Nanobody substitutions against an MGMT family protein

The target is an MGMT family protein from Actinomycetota: MSRSTTLEQILTIVESIPAGRVTTYGSIADHVEGASARSVGHTLRTDGHEAPWWRVVNASGRPAPGVEQAARRHFSAEHTPLVEHGDGTYSVDLGAAMWQVSEGGGVDLGNRERIAATP

The starting nanobody binder, numbered sequentially along its chain: QVQLQESGGGLVQPGGSLRLSCAASGSISSSSIMGWYRQTPGNQRELVATILSIGLLVYADSLKGRFTISRENAENTVYLQMNSLKPEDTAIYYCKYSALKSRSRFQDYWGQGTQVTVSS

A model of the two together, with the target as the first chain:
Amino acid sequence: MSRSTTLEQILTIVESIPAGRVTTYGSIADHVEGASARSVGHTLRTDGHEAPWWRVVNASGRPAPGVEQAARRHFSAEHTPLVEHGDGTYSVDLGAAMWQVSEGGGVDLGNRERIAATP
Amino acid sequence: QVQLQESGGGLVQPGGSLRLSCAASGSISSSSIMGWYRQTPGNQRELVATILSIGLLVYADSLKGRFTISRENAENTVYLQMNSLKPEDTAIYYCKYSALKSRSRFQDYWGQGTQVTVSS
């Protein structure tokens, strides 16, 4: 009967993102039932302070407004590929840094059903 | 308080296979990350593969296709099937268990490691 909450699932996915890689709010939401890109962002703002929150960016590769400088320090430390823009802003180079969640042959939706439907 | 018991390491010839297992016991969370890291002398531990309790996988890019991670949640056990082993796969393989403890802080637990040696 014990299921992890949407909050726990979001934070667990974020924790698993490797250093130097990123994913998007929408990509996380696609793997968490009941989540949206907006609600993932809200979760990280309210409950994600100890998580690697900078590894989650929008579809353009940009950190949340207001945390660009803090995120940049983390990206520099982790050697995350960045694209510098002419207006002094930056984004993460998604082509180089996007982390793909693997659903390989041994792990699929059936594994989730087996976990939930334990005999 | 989580304890990890690893097994399945050993000596194998190039091209061979091994299956590692790691059983977690103690205060087990319903939301956790389990996986395998490996380490050679003088280097940091490197990711091999992880699997989340919700069934999602993360592999090191270079190892995808040769290694397969799987998880049996009823027994809190993770397996690493290693095929087509090469001498460069020689390392101590460590099991890791991570679970959310408070706020957004995860607590990590490590096994004692199991040696894998690939040599002719």

All structures and binding effects here are computed estimates, and only experiments could confirm them.

Q: What does Leu57→Tyr in the binder's CDR2 do to the starting design, our first parent?

A: It comes out level in the prediction, so the parent stays. Leu57 makes a backbone hydrogen bond with target Ser102. In a shifted pose, Tyr57 instead packs against target Glu103, Gly104, Ala117 and Thr118 and hydrogen-bonds to the Thr118 backbone. Binder Arg19 also nears target Arg114, and their repulsion may offset any gain.

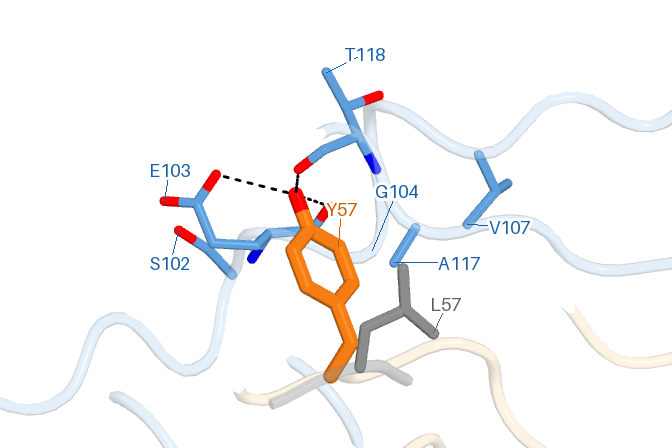
Leu57→Tyr near target Ser102, Glu103, Gly104, Ala117 and Thr118, with the old side chain gray, the new one orange and target residues blue. Here and below, any dashes link polar atoms that lie close in one sampled model; the discussion ignores those that don't recur across predictions.

Q: How does the binder fare with Ile51→Asn in CDR2 and Phe106→Ser in CDR3?

A: It falls far behind in the prediction, with no reliable pose, and the parent stays. Ile51 has no lasting target contact, but Phe106 lies against Leu11, Thr12 and Glu15 on a target helix. Serine probably cannot replace that broad ring, though Asn51 could also disturb the binder's fold.

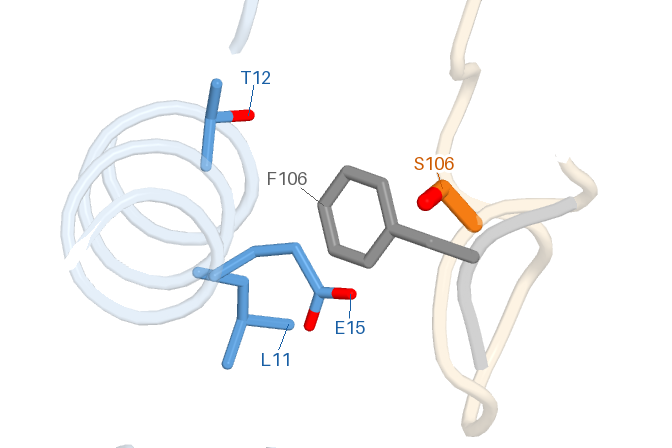
Phe106→Ser overlaid on the parent's pose, beside target Leu11, Thr12 and Glu15.

Q: What follows from Ile33→Phe in the binder's CDR1?

A: The substitution is computed to be favorable and gives the new parent. Ile33 touches target Thr12 and Glu15, while Phe33 reaches along the helix to Glu15 and Ser16. As the pose shifts, binder Leu57 and Lys64 meet target Ala117 and Pro119, and binder Arg105 loses its salt bridge to target Glu50. The gain may come from the ring or from the repositioning.

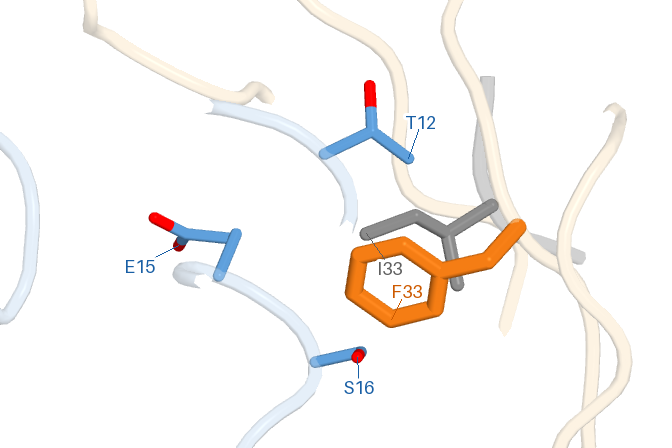
Ile33→Phe beside target Thr12, Glu15 and Ser16.

Q: What about binder Val58→Pro in CDR2 with Arg105→Met in CDR3?

A: The prediction is essentially unchanged, and the parent is kept. The pose is different, and Pro58 gives up valine's packing on target Trp99. Met105 rests against target Glu50 as arginine does, which suggests that an uncharged chain can serve here.

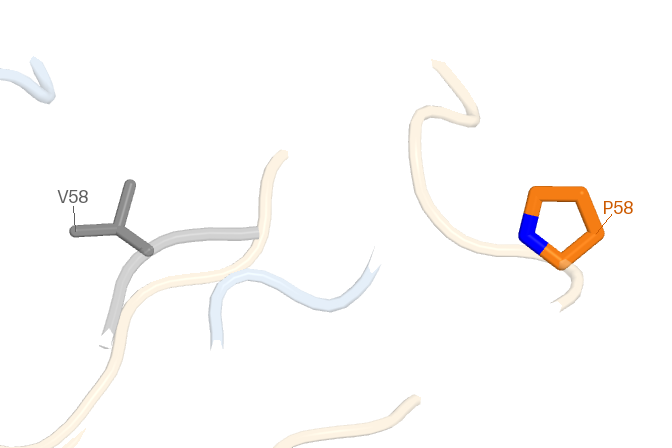
Val58→Pro, with the parent overlaid on the new pose and no target residue close enough to draw.

Q: Does Arg103→Lys in the binder's CDR3 matter?

A: It is computed to be neutral and is not carried forward. Arg103 only grazes target Leu11, Thr46 and Asp47, whereas Lys103 forms a salt bridge with Asp47. Lost binder contacts with target Pro18, Ala117 and Pro119 may cancel the benefit.

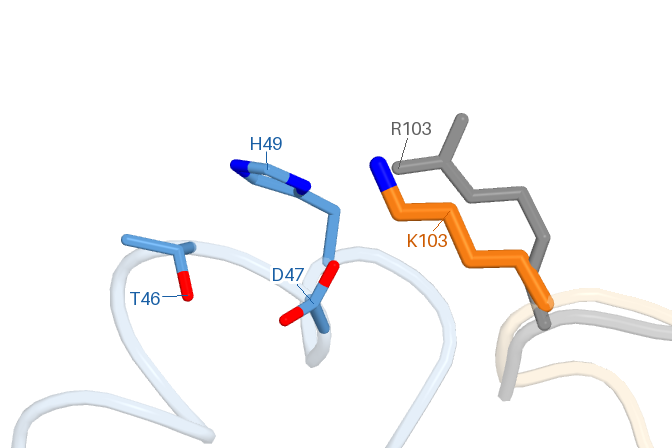
Arg103→Lys near target Thr46, Asp47 and His49.

Q: How do binder Ser32→Asn in CDR1 and Gly55→Asn in CDR2 fare together?

A: The pair comes out ahead in the prediction and joins the parent. Position 32 brushes target Thr12 before and after. Gly55's backbone hydrogen bond with target Gly105 gives way to slight contact with Glu103 and Gly104. The likelier gains lie elsewhere in the shifted pose: binder Ser30 and Ser31 hydrogen-bond to target Ser4, and binder Arg105 regains its salt bridge with target Glu50. Neither asparagine can be credited separately.

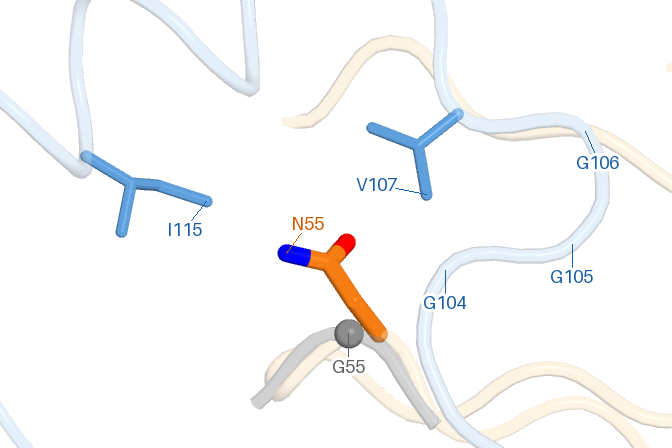
Gly55→Asn near target Gly104, Gly105 and Gly106.

Q: What happens with binder Ser31→Asp and Asn32→Gly in CDR1, plus Leu52→Tyr and Leu56→Met in CDR2?

A: This step is computed to be strongly unfavorable, yields no dependable pose and is dropped. In the parent, Ser31 hydrogen-bonds to target Ser4 and Leu52 packs against target Thr12, Ile13 and Ser16, while Asn32 and Leu56 make only glancing contact. Tyrosine may crowd the helix, or aspartate may repel nearby target Glu8.

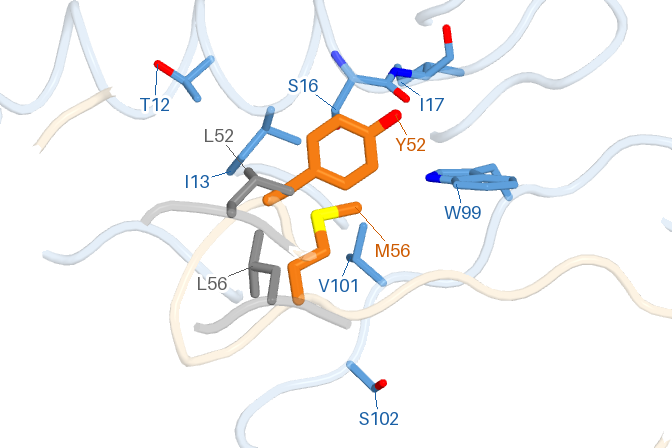
Leu56→Met and Leu52→Tyr overlaid on the parent's pose, near target Thr12, Ile13, Ser16 and Val101.

Q: And binder Phe33→Leu, Asn55→Leu, Val58→Tyr and Arg103→Lys, spread over all three CDRs?

A: The variant lands far behind in the prediction, without a trustworthy pose, so the parent stands. The step removes the ring lying on target Glu15 and Ser16 and alters Arg103, which now pairs with target Asp47. It also puts leucine and a bulky tyrosine where Asn55 and Val58 skim the target loop from Gln100 to Gly104. Crowding is plausible, but no single cause is isolated.

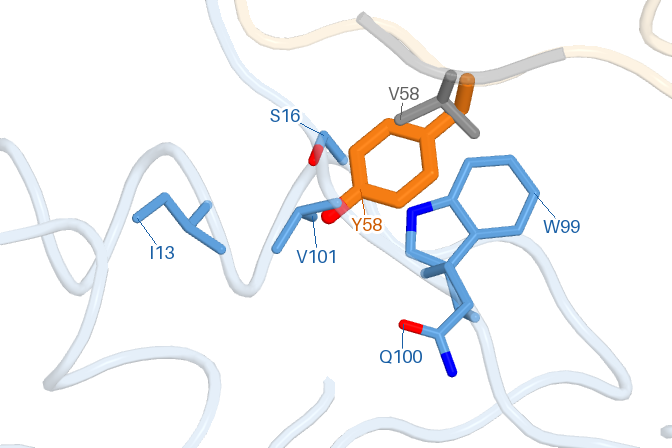
Val58→Tyr overlaid on the parent's pose, near target Trp99, Gln100 and Val101.

Q: What is the effect of Leu52→Asn with Val58→Ser, both in the binder's CDR2?

A: The pair is computed to be unfavorable and is set aside. Asn52 trades leucine's packing on target Thr12, Ile13 and Ser16 for a hydrogen bond to Ser16. Ser58 packs on and hydrogen-bonds to target Trp99, where valine only skims Gln100 and Val101. The pose shifts, and binder Ser30 loses its bond to target Ser4. Here the new bonds apparently do not repay the losses.

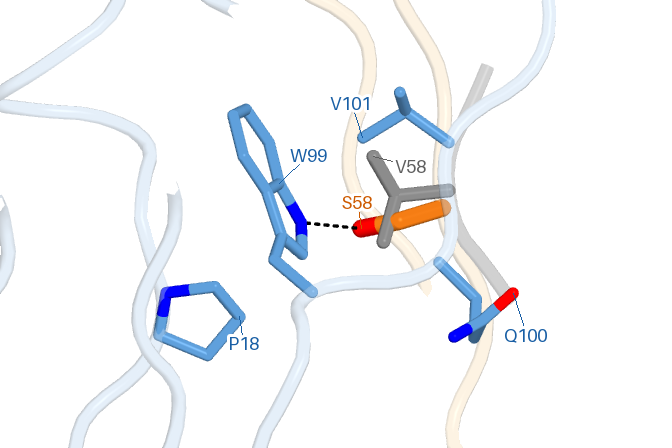
Val58→Ser near target Pro18, Trp99, Gln100 and Val101.

Q: What if binder Val58→Ser is paired with Phe33→Ile?

A: The prediction puts this far behind, with no settled pose, and the parent remains. Both side chains shrink, one against target Glu15 and Ser16 and the other beside target Gln100 and Val101. The parent's fit may depend on that bulk.

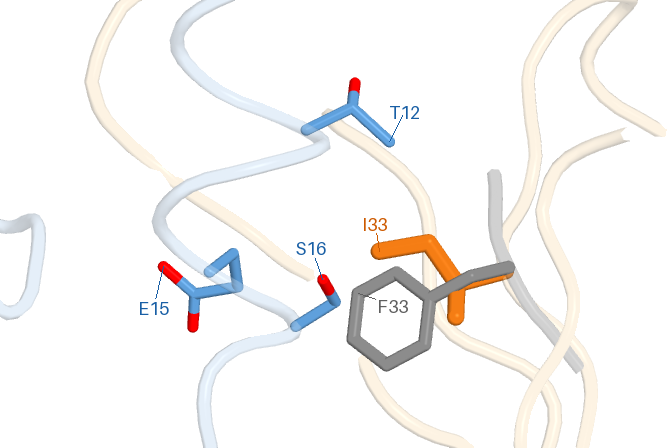
Phe33→Ile overlaid on the parent's pose, beside target Thr12, Glu15 and Ser16.

Q: How does binder Leu52→Asn do alone?

A: It is computed to be highly unfavorable and is not kept. No credible pose emerges once leucine's packing on target Thr12, Ile13 and Ser16 is removed. Since the same substitution costs less alongside Ser58, a polar residue here seems to need support from other positions.

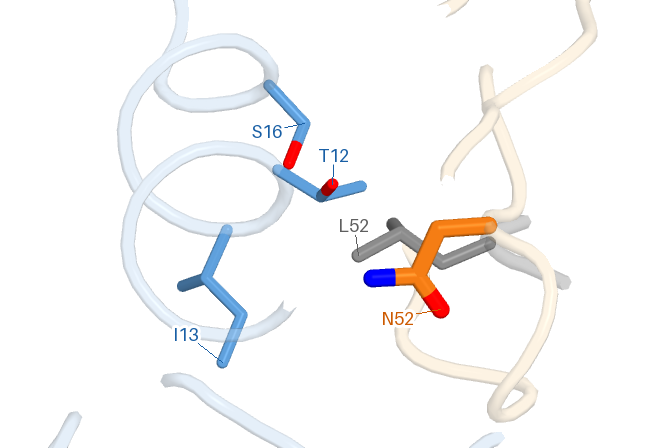
Leu52→Asn beside target Thr12, Ile13 and Ser16.

Q: What comes of binder Phe33→Tyr, Leu52→Ile, Asn55→Lys and Arg103→Pro?

A: The set comes out far behind in the prediction, its pose uncertain, and the parent is retained. Tyr33 and Ile52 reshape the surface facing the target helix from Thr12 to Ser16. Lys55 adds charge near target Glu103, and Pro103 cannot keep arginine's salt bridge with target Asp47. Any of these could contribute.

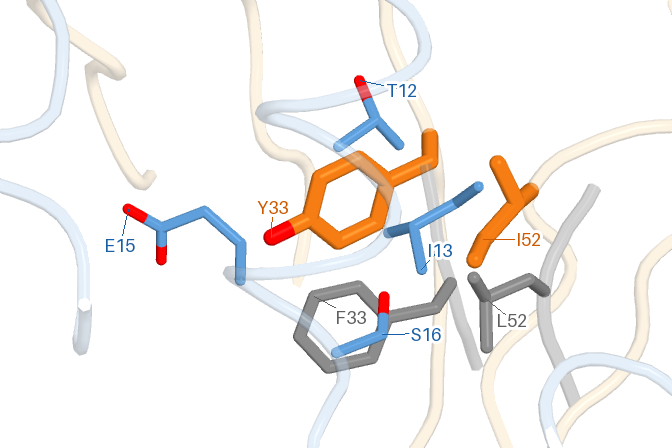
Leu52→Ile and Phe33→Tyr near target Thr12, Ile13, Glu15 and Ser16.

Q: What does Tyr59→Arg do in the binder's CDR2?

A: The variant comes out behind in the prediction, so Tyr59 stays. Tyrosine only brushes target Trp99, and arginine finds no steady partner in a shifted pose. So small a change in contacts does not explain the result.

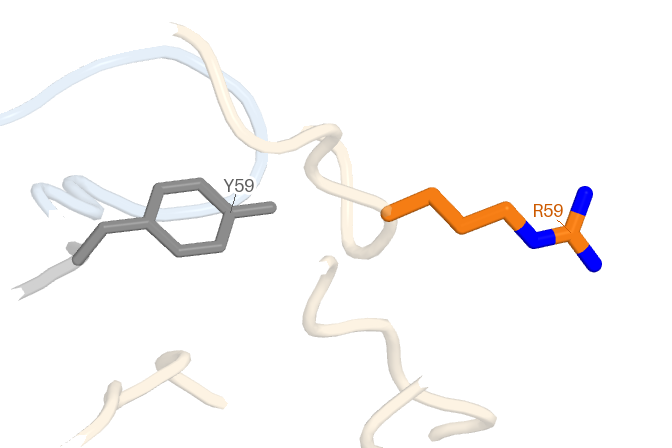
Tyr59→Arg, with the parent overlaid on the new pose and no target residue close enough to draw.

Q: And Ser31→Asn in the binder's CDR1?

A: The computed result is a tie, leaving the parent in place. Asn31 keeps serine's hydrogen bond to target Ser4, and its longer amide also touches and hydrogen-bonds to target Glu8. CDR2 gains contacts too, but binder Ser30 loses its backbone bond to Ser4, which may even things out.

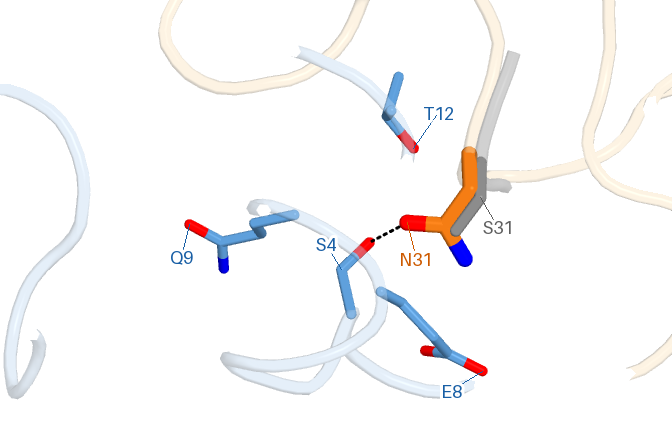
Ser31→Asn near target Ser4, Glu8, Gln9 and Thr12.

Q: How does the binder respond to Ile28→Leu and Phe33→Ile in CDR1, Asn55→Gly in CDR2 and Ser98→Arg in CDR3?

A: The combination is computed to be unfavorable and is left behind. Position 28 stays off the target. Ile33 adds target Thr12 to phenylalanine's Glu15 and Ser16 contacts, Gly55 makes a backbone hydrogen bond with target Gly104, and Arg98 forms a salt bridge with target Glu15 where serine had no partner. However, the shifted binder loses its bonds to target Ser4 and its framework contact with target Pro18. The contacts alone do not settle why it trails.

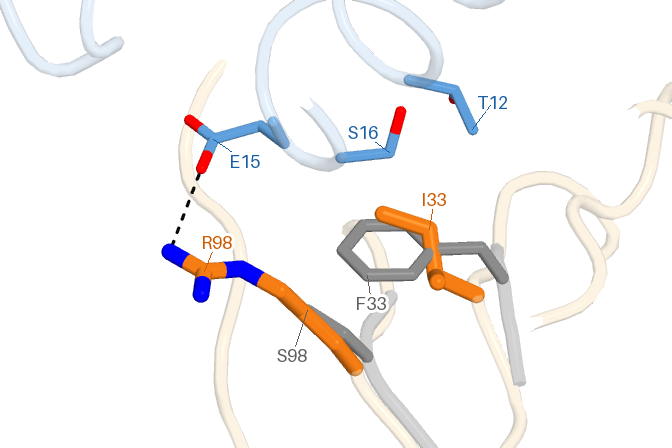
Phe33→Ile and Ser98→Arg near target Thr12, Glu15 and Ser16.

Q: What about binder Ser30→Thr and Ser31→Trp in CDR1, with Leu52→Tyr and Leu57→Met in CDR2?

A: This step trails far behind in the prediction and gives no reliable pose, so the parent holds. Ser30 hydrogen-bonds to target Ser2 and Ser4, Ser31 bonds to Ser4, and Leu57 lightly touches target Ser102. Large rings at 31 and at 52, where leucine already meets the target helix, may simply not fit.

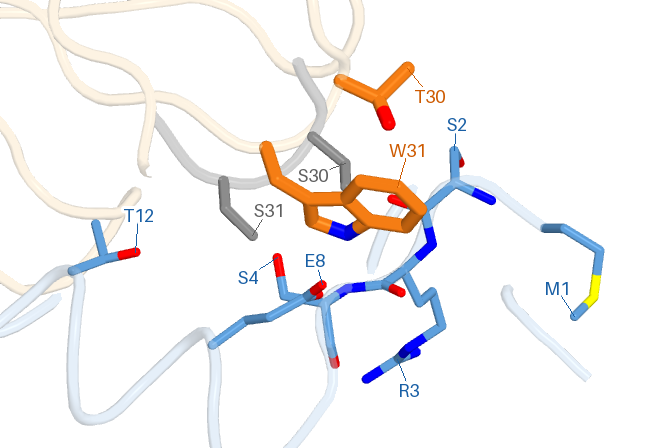
Ser31→Trp and Ser30→Thr overlaid on the parent's pose, near target Ser2, Ser4 and Glu8.

Q: What happens with binder Ile28→Leu and Phe33→Ile in CDR1, plus Leu52→Asn and Val58→Ser in CDR2?

A: The variant comes out far ahead in the prediction and becomes the parent. Ile33 keeps phenylalanine's contacts with target Glu15 and Ser16. Asn52 gives up leucine's contact with target Ile13, but still packs on Thr12 and hydrogen-bonds to Ser16. Ser58, replacing a loosely engaged valine, packs on and hydrogen-bonds to target Trp99. In the shifted pose, binder Leu56 gains target Val101, and the bonds to target Ser4 disappear.

Each of these substitutions has appeared in a variant that trailed, so they seem to depend on one another. Perhaps the smaller Ile33 lets the binder settle where Asn52 and Ser58 both bond well. Leu28 makes no steady target contact, but an indirect role cannot be excluded.

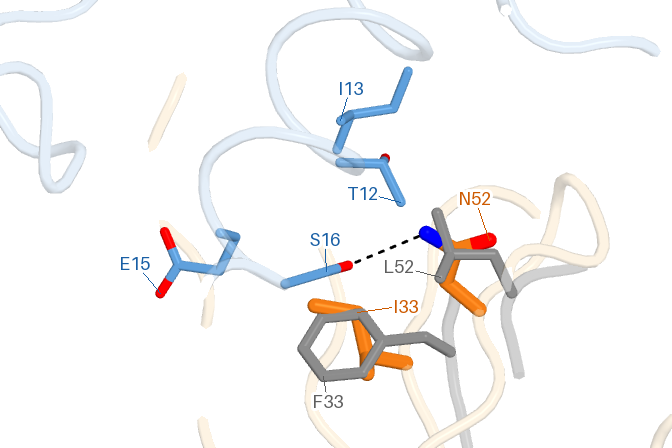
Leu52→Asn and Phe33→Ile beside target Thr12, Ile13, Glu15 and Ser16.

This design is the best overall, far ahead of the start in the prediction and with a confidently modelled interface. It carries Ile28→Leu, Ser32→Asn, Leu52→Asn, Gly55→Asn and Val58→Ser, with position 33 back at isoleucine.

Its sequence is: QVQLQESGGGLVQPGGSLRLSCAASGSLSSSNIMGWYRQTPGNQRELVATINSINLLSYADSLKGRFTISRENAENTVYLQMNSLKPEDTAIYYCKYSALKSRSRFQDYWGQGTQVTVSS

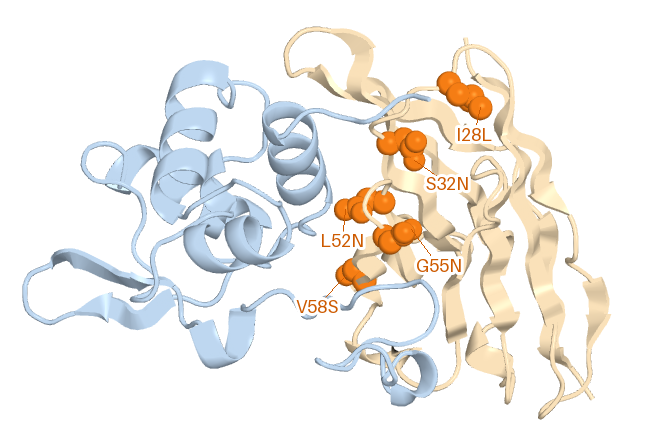
The final complex, with the target pale blue, the binder pale orange and side chains that differ from the start as orange spheres.

The predictions favor a binder that covers the target helix from Glu8 to Ser16 with nonpolar side chains: Leu100 on Glu8, Phe106 on Leu11, Thr12 and Glu15, Ile33 on Glu15 and Ser16, Ile54 on Gln9 and Ile13, and Leu56 on Ile13, His31 and Val101. They favor compact hydrogen-bonding residues at binder 52 and 58, facing target Ser16 and Trp99, but only in the company of Ile33 and Leu28.

Around this core, binder Asn55 and Leu57 pair their backbones with target Gly104 and Ser102, and binder Ser104 bonds to the backbone of target Asp47. Framework Leu47 rests on target Pro18, while binder Asp61 and Arg105 form salt bridges with target Arg21 and Glu50. Several of these positions are never varied, so their roles are inferred from the model.

The predictions argue against Asn52 alone and against Arg59. With less certainty, since they appear only in combinations, they discourage large rings at binder 31, 52 and 58 and the loss of Phe106. An added salt bridge or hydrogen bond does not reliably improve predicted binding, and what this target seems to reward is a set of side chains that fit its helix and the Trp99 loop at the same time.